The target was a VOC family protein from Pseudomonadota.

Target sequence: MNLIAHVEIPATDLNRAMGFYSAVFGVNFGDIVTIHDNKMAYFPFEEGQDGASGALVQGDVYVPTRDGAIIYLSVQDIDDVLANAVAHGSTVLFPKTPLNESSFVAEIADSEGNRIAIQSI

Starting nanobody, numbered sequentially along the chain: QVQLQESGGGLVQAGGSLRLSCAASGSTSSIIATGWYRQAPGKEREFVAGITSSGSAGYADSVKGRFTISRDNDTVYLQMNSLKPEDTAVYYCAAYAPVGSSSPGLEEYWGQGTQVTVSS

Every structure and binding effect described here was computed rather than measured.

## Round 1: A33V

The starting design was the first template. Its CDR1 residue A33, which rested against target A83, became valine. The edit probably left the binder holding the target more tightly, and it was kept. V33 reached V86 and A87 as well as A83, although binder P104 lost contact with target P95. The branched side chain likely covered more of this nonpolar helix face.

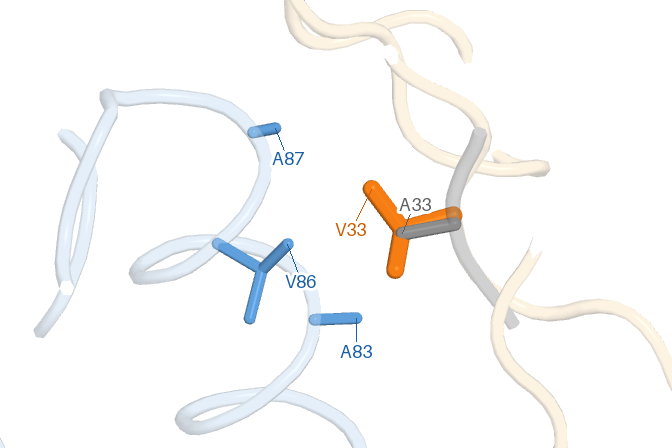
A33V beside target A83, V86 and A87, with the old side chain gray, the new one orange and target residues blue. In every panel, a dashed line is a polar contact in that particular model; some don't hold up in repeat predictions, and the text doesn't count them.

## Round 2: T52N and G58M

Both edits fell in CDR2, where T52 packed against target A83 and N84, and G58 shared a backbone hydrogen bond with A87. Versus the template, the pair was predicted to bind far worse. No reliable pose emerged. Methionine may have crowded the close backbone approach, but the edits could not be judged separately.

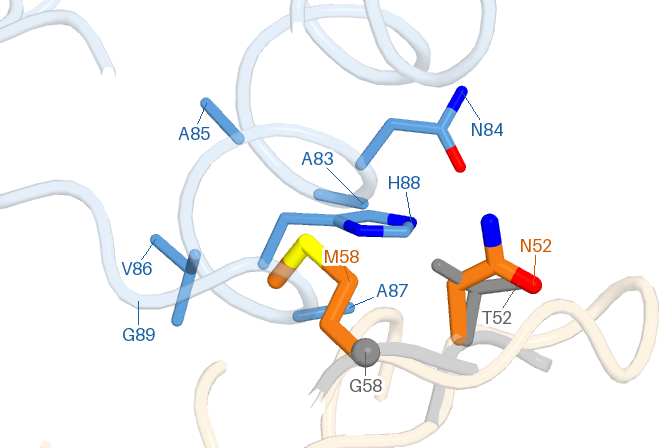
T52N and G58M overlaid on the template's pose, near target A83, N84, A87 and H88.

## Round 3: I51V

CDR2 residue I51, which only grazed target A87, was shortened to valine. The variant's predicted grip was about the same as before, and the template stood. V51 brushed A87 just as lightly, suggesting that the missing methyl group had contributed little.

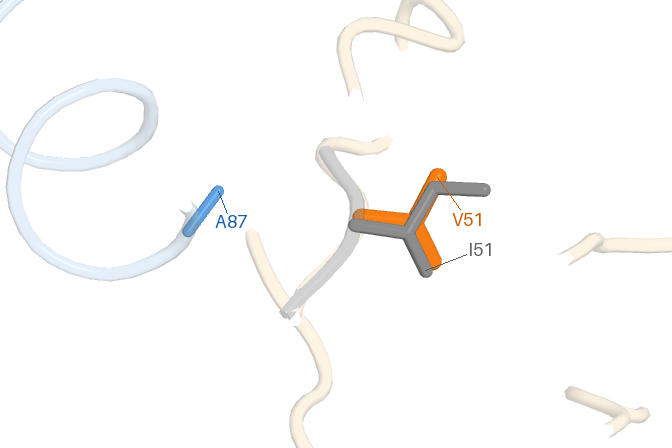
I51V beside target A87.

## Round 4: I51T

The same isoleucine, with its glancing contact to target A87, next became threonine. This mutant was expected to bind about as avidly as the template and was not adopted. T51 also just skimmed A87. With both a smaller and a polar replacement tolerated, this side chain seemed peripheral to the interface.

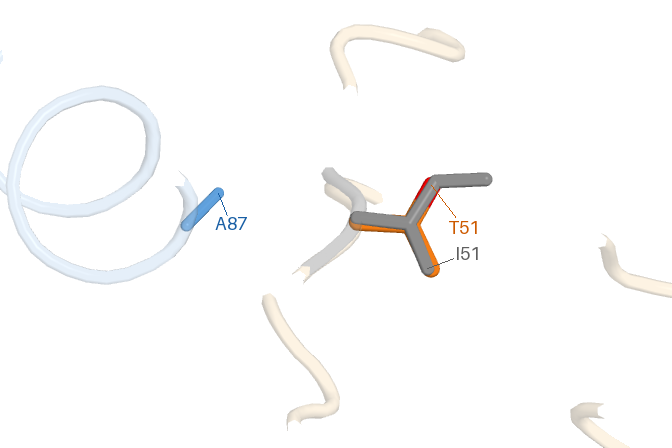
I51T beside target A87.

## Round 5: G50S and G58F

Binder G50 and G58 each formed a backbone hydrogen bond with target A87. Replacing them with serine and phenylalanine probably left the binder holding the target far less tightly. The variant could not be placed with confidence. Glycine lets backbones approach closely, so either new side chain might have obstructed the fit.

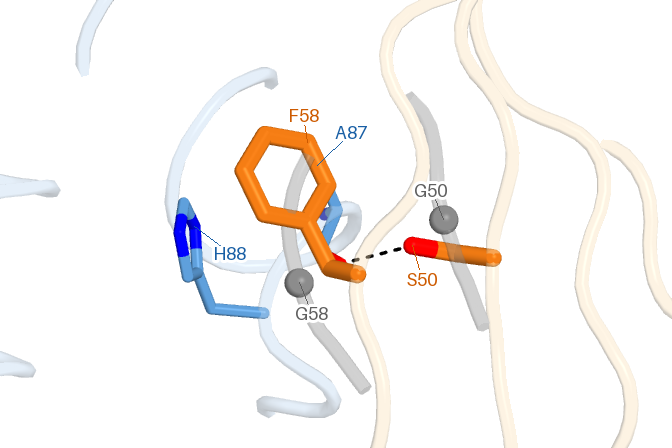
G50S and G58F near target A87 and H88.

## Round 6: T52W

Binder T52, lying against target A83 and N84, was changed on its own to tryptophan. Compared with the template, predicted binding was far worse, with no dependable pose. The likely reason was that a large indole ring could not fit where a compact threonine met the helix.

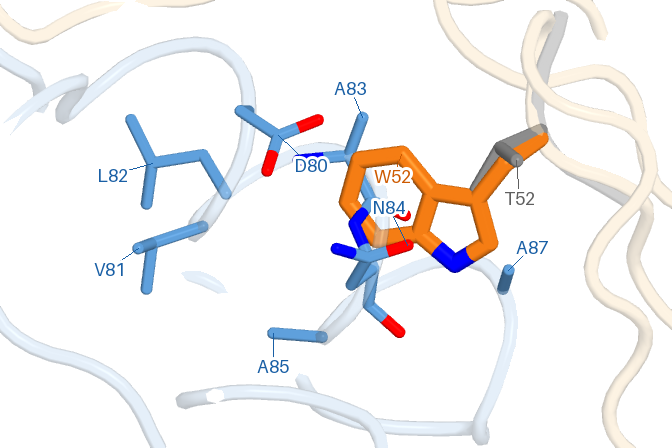
T52W overlaid on the template's pose, near target A83, N84 and A87.

## Round 7: I32L and P98R

In CDR1, I32 packed against target A83, while P98 in CDR3 had no consistent partner. With leucine and arginine in their places, the modelled grip was far tighter, and the variant became the template.

L32 now lay against target D79, and R98 both packed against D79 and formed a salt bridge with it. Binder P104 gained a backbone hydrogen bond to target K96 and contact with F104, and binder L106 settled against L82. The backbone bonds from binder G50 to A87 and from G105 to K96 were lost. Pairing the acidic D79 with a positive charge plausibly helped, though neither edit was tested alone.

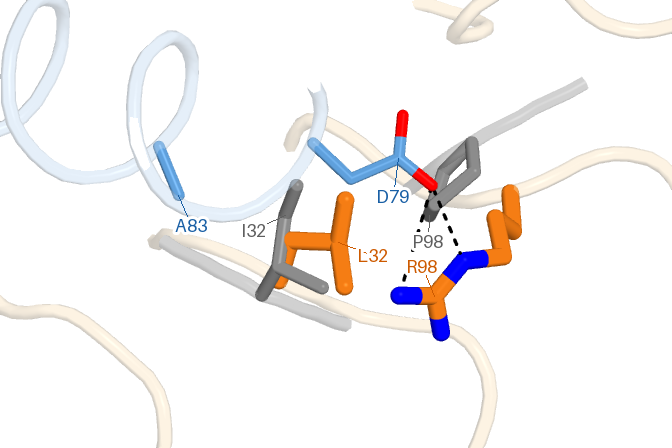
I32L and P98R near target D79 and A83.

## Round 8: L106D

CDR3 residue L106, which packed against target L82, became aspartate. The mutant was expected to bind less avidly than the template and was dropped. D106 only brushed target P95. Binder L32 also lost D79, T52 lost N84, and G58 lost its backbone bond to A87. Putting a charge in place of a leucine-to-leucine contact probably unsettled the wider interface.

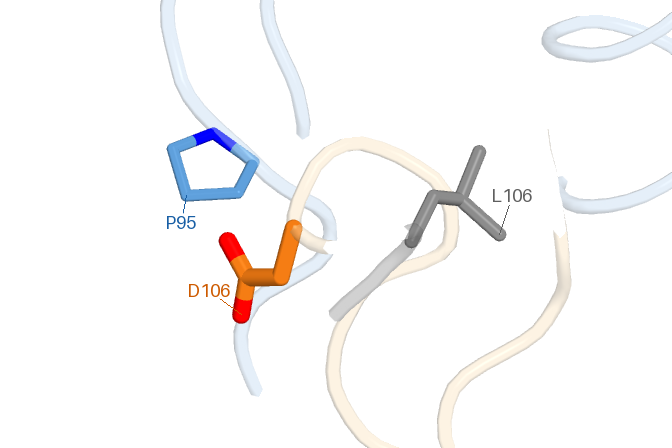
L106D near target P95, with the old binder overlaid on the new pose.

## Round 9: L32V and T52Q

Binder L32 had rested on target D79, and T52 on A83 and N84. Changing them to valine and glutamine probably left binding far weaker. No convincing pose was found. The result fitted a need for compact threonine at binder position 52, but valine could have shared the blame.

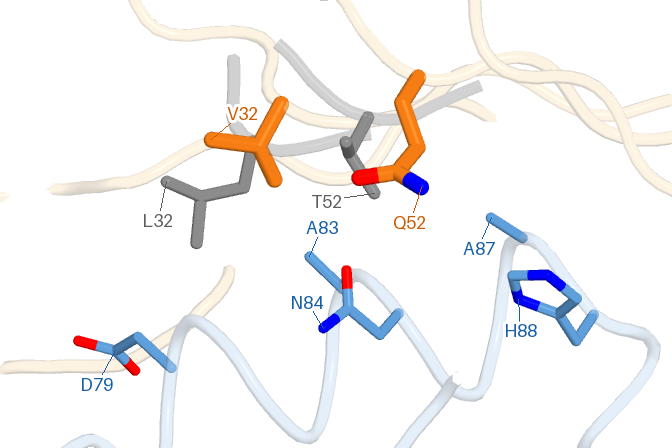
L32V and T52Q near target D79, A83 and N84.

## Round 10: G58N

Binder G58, whose backbone bonded to target A87, was replaced with asparagine. Versus the template, the variant was predicted to bind far worse, and its placement was uncertain. This single edit showed that a change here could be enough to spoil the prediction, perhaps for lack of room.

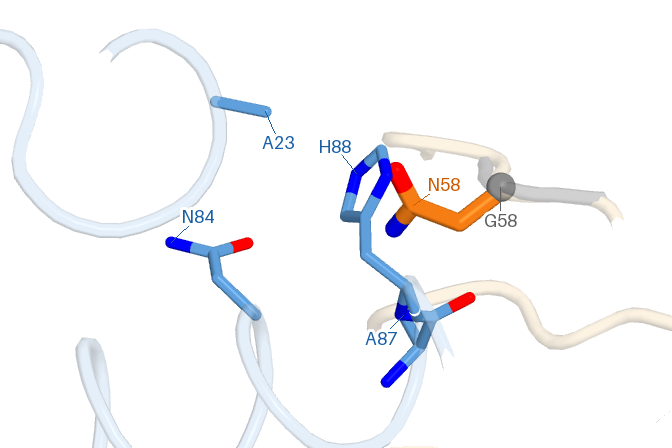
G58N overlaid on the template's pose, near target N84, A87 and H88.

## Round 11: G58D

Aspartate was then tried at the same glycine, the backbone partner of target A87. The computed grip was far looser than the template's, again without a trustworthy pose. Since neutral asparagine had fared similarly, added bulk or lost backbone freedom was a likelier cause than charge.

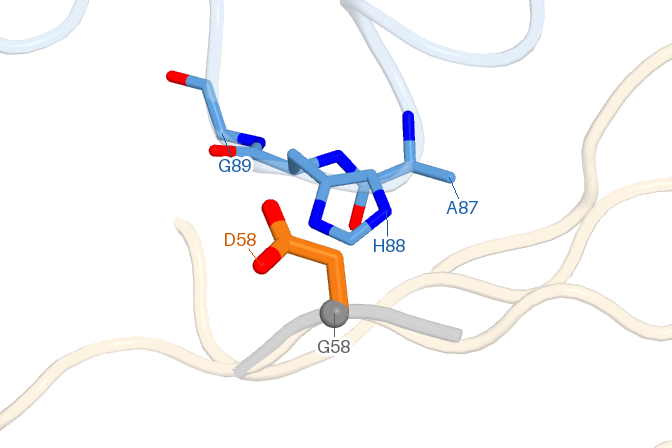
G58D overlaid on the template's pose, near target A87, H88 and G89.

## Round 12: V33A and P104G

Binder V33, which covered target A83, V86 and A87, reverted to alanine. Binder P104, which made a backbone hydrogen bond to target K96 and packed against target P98 and F104, became glycine. The mutant was expected to bind more avidly and became the template.

A33 touched only A83, and G104 kept just the bond to K96. Binder S56 gained a hydrogen bond to target N84, Y96 reached L82, and R98 moved near the like-charged K96. L32 lost its packing on D79, and G58 its bond to A87. The edited residues' reduced contacts did not explain the gain. A more flexible CDR3 may have let the binder reseat, but neither edit could be credited alone.

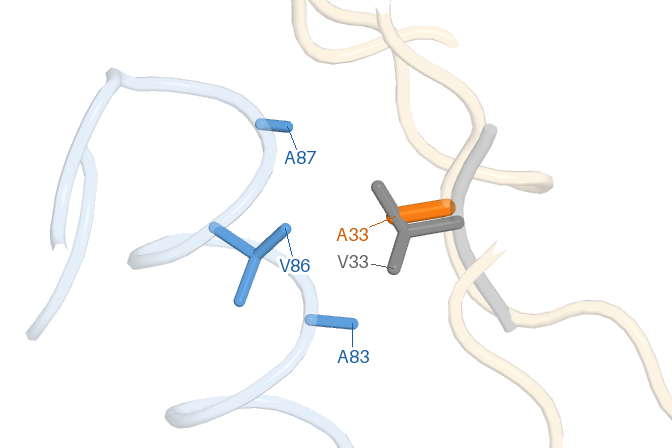
V33A beside target A83, V86 and A87.

## Round 13: Y96K and G104P

In CDR3, Y96 packed against target L82 and V86, and G104 made a backbone hydrogen bond to target K96. Swapping in lysine and proline probably left the binder gripping far less tightly. No credible pose resulted. Proline had been accommodated in earlier templates, so suspicion fell mainly on the charged lysine facing nonpolar residues.

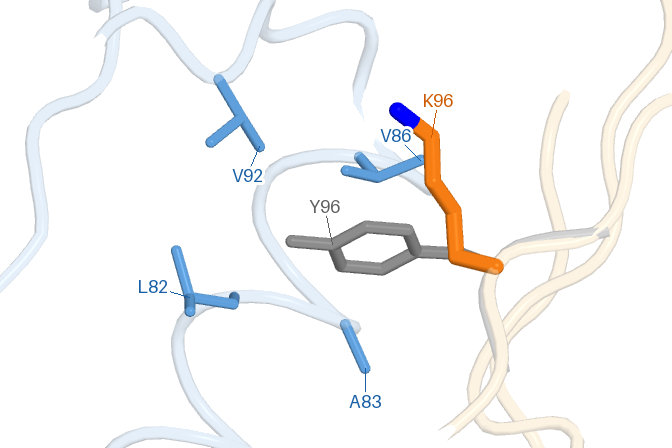
Y96K overlaid on the template's pose, near target L82, V86 and V92.

## Round 14: L32Y and G58S

Binder L32, now only grazing target D79 and A83, became tyrosine. G58, lightly touching A87 and H88, became serine. Against the template, predicted binding was far worse, and the pose was unresolved. Even serine may have been too large in place of this glycine, though tyrosine's part remained unknown.

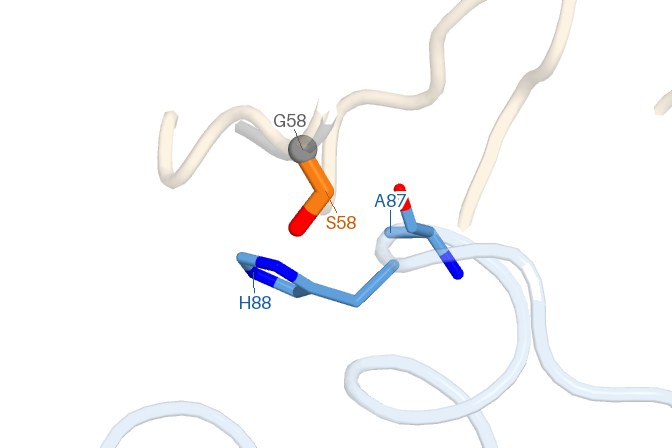
G58S overlaid on the template's pose, near target A87 and H88.

## Round 15: Y96E

Binder Y96, packed against target L82 and V86, was changed to glutamate. The variant's predicted grip was far looser than before. E96 kept V86 but not L82. Binder L32 gained packing on D79 and A83, while T52 lost A83, S56 lost its bond to N84, and R98 moved away from target K96. As the lysine variant had suggested, this nonpolar patch seemed to suit an aromatic ring better than a charge.

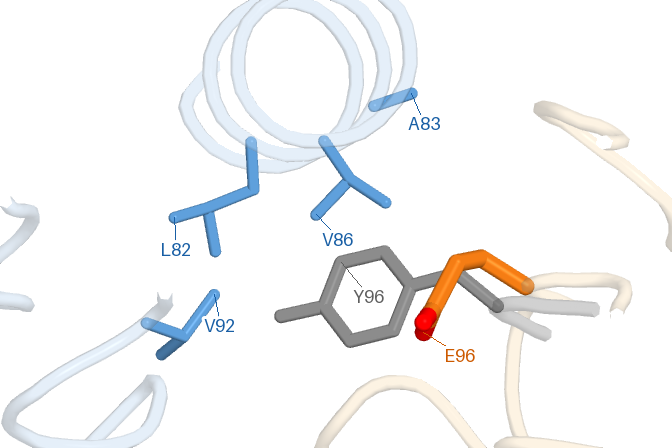
Y96E near target L82, A83, V86 and V92.

## Round 16: L32D and G58V

Binder L32, in light contact with target D79 and A83, became aspartate, and G58, skimming A87 and H88, became valine. The mutant was expected to bind far less avidly than the template and had no reliable pose. Aspartate may have repelled D79, but the loss of G58 was a plausible cause by itself.

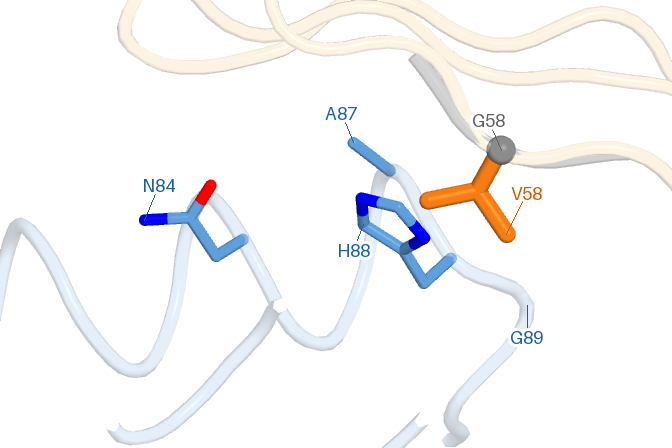
G58V overlaid on the template's pose, near target N84, A87, H88 and G89.

## What the predictions favored

The best design came from round 12 and differed from the start by I32L, P98R and P104G. It was predicted to bind far better than the starting nanobody, with a confidently modelled interface.

Final sequence: QVQLQESGGGLVQAGGSLRLSCAASGSTSSILATGWYRQAPGKEREFVAGITSSGSAGYADSVKGRFTISRDNDTVYLQMNSLKPEDTAVYYCAAYARVGSSSGGLEEYWGQGTQVTVSS

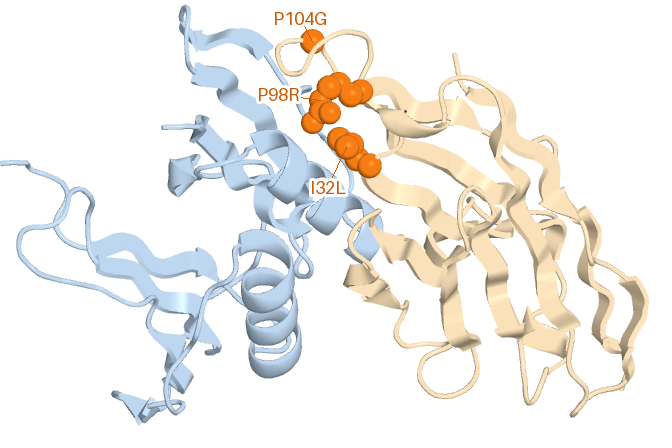
The whole final complex, with the target pale blue, the binder pale orange and the side chains that differ from the start as orange spheres.

The predictions favored a close fit against the target helix that includes D79 and H88. Aromatic Y96 covered target L82 and V86, aliphatic L106 also met L82, and framework F47 lay across A87, H88 and G89. Small binder residues lined the helix: A33 on A83, T52 on A83 and N84, G50 bonded to A87, and G58 alongside.

Polar contacts completed the interface. Binder R98 formed a salt bridge with target D79, as did D61 with R16. S56 hydrogen-bonded to N84 and H88, while S102 and G104 made backbone hydrogen bonds to target K96.

The predictions argued against replacing binder G58, enlarging T52, or placing charges at binder positions 96 and 106, especially acidic ones. Position 51 tolerated modest changes, and the preferred size at position 33 may have depended on the rest of the binder.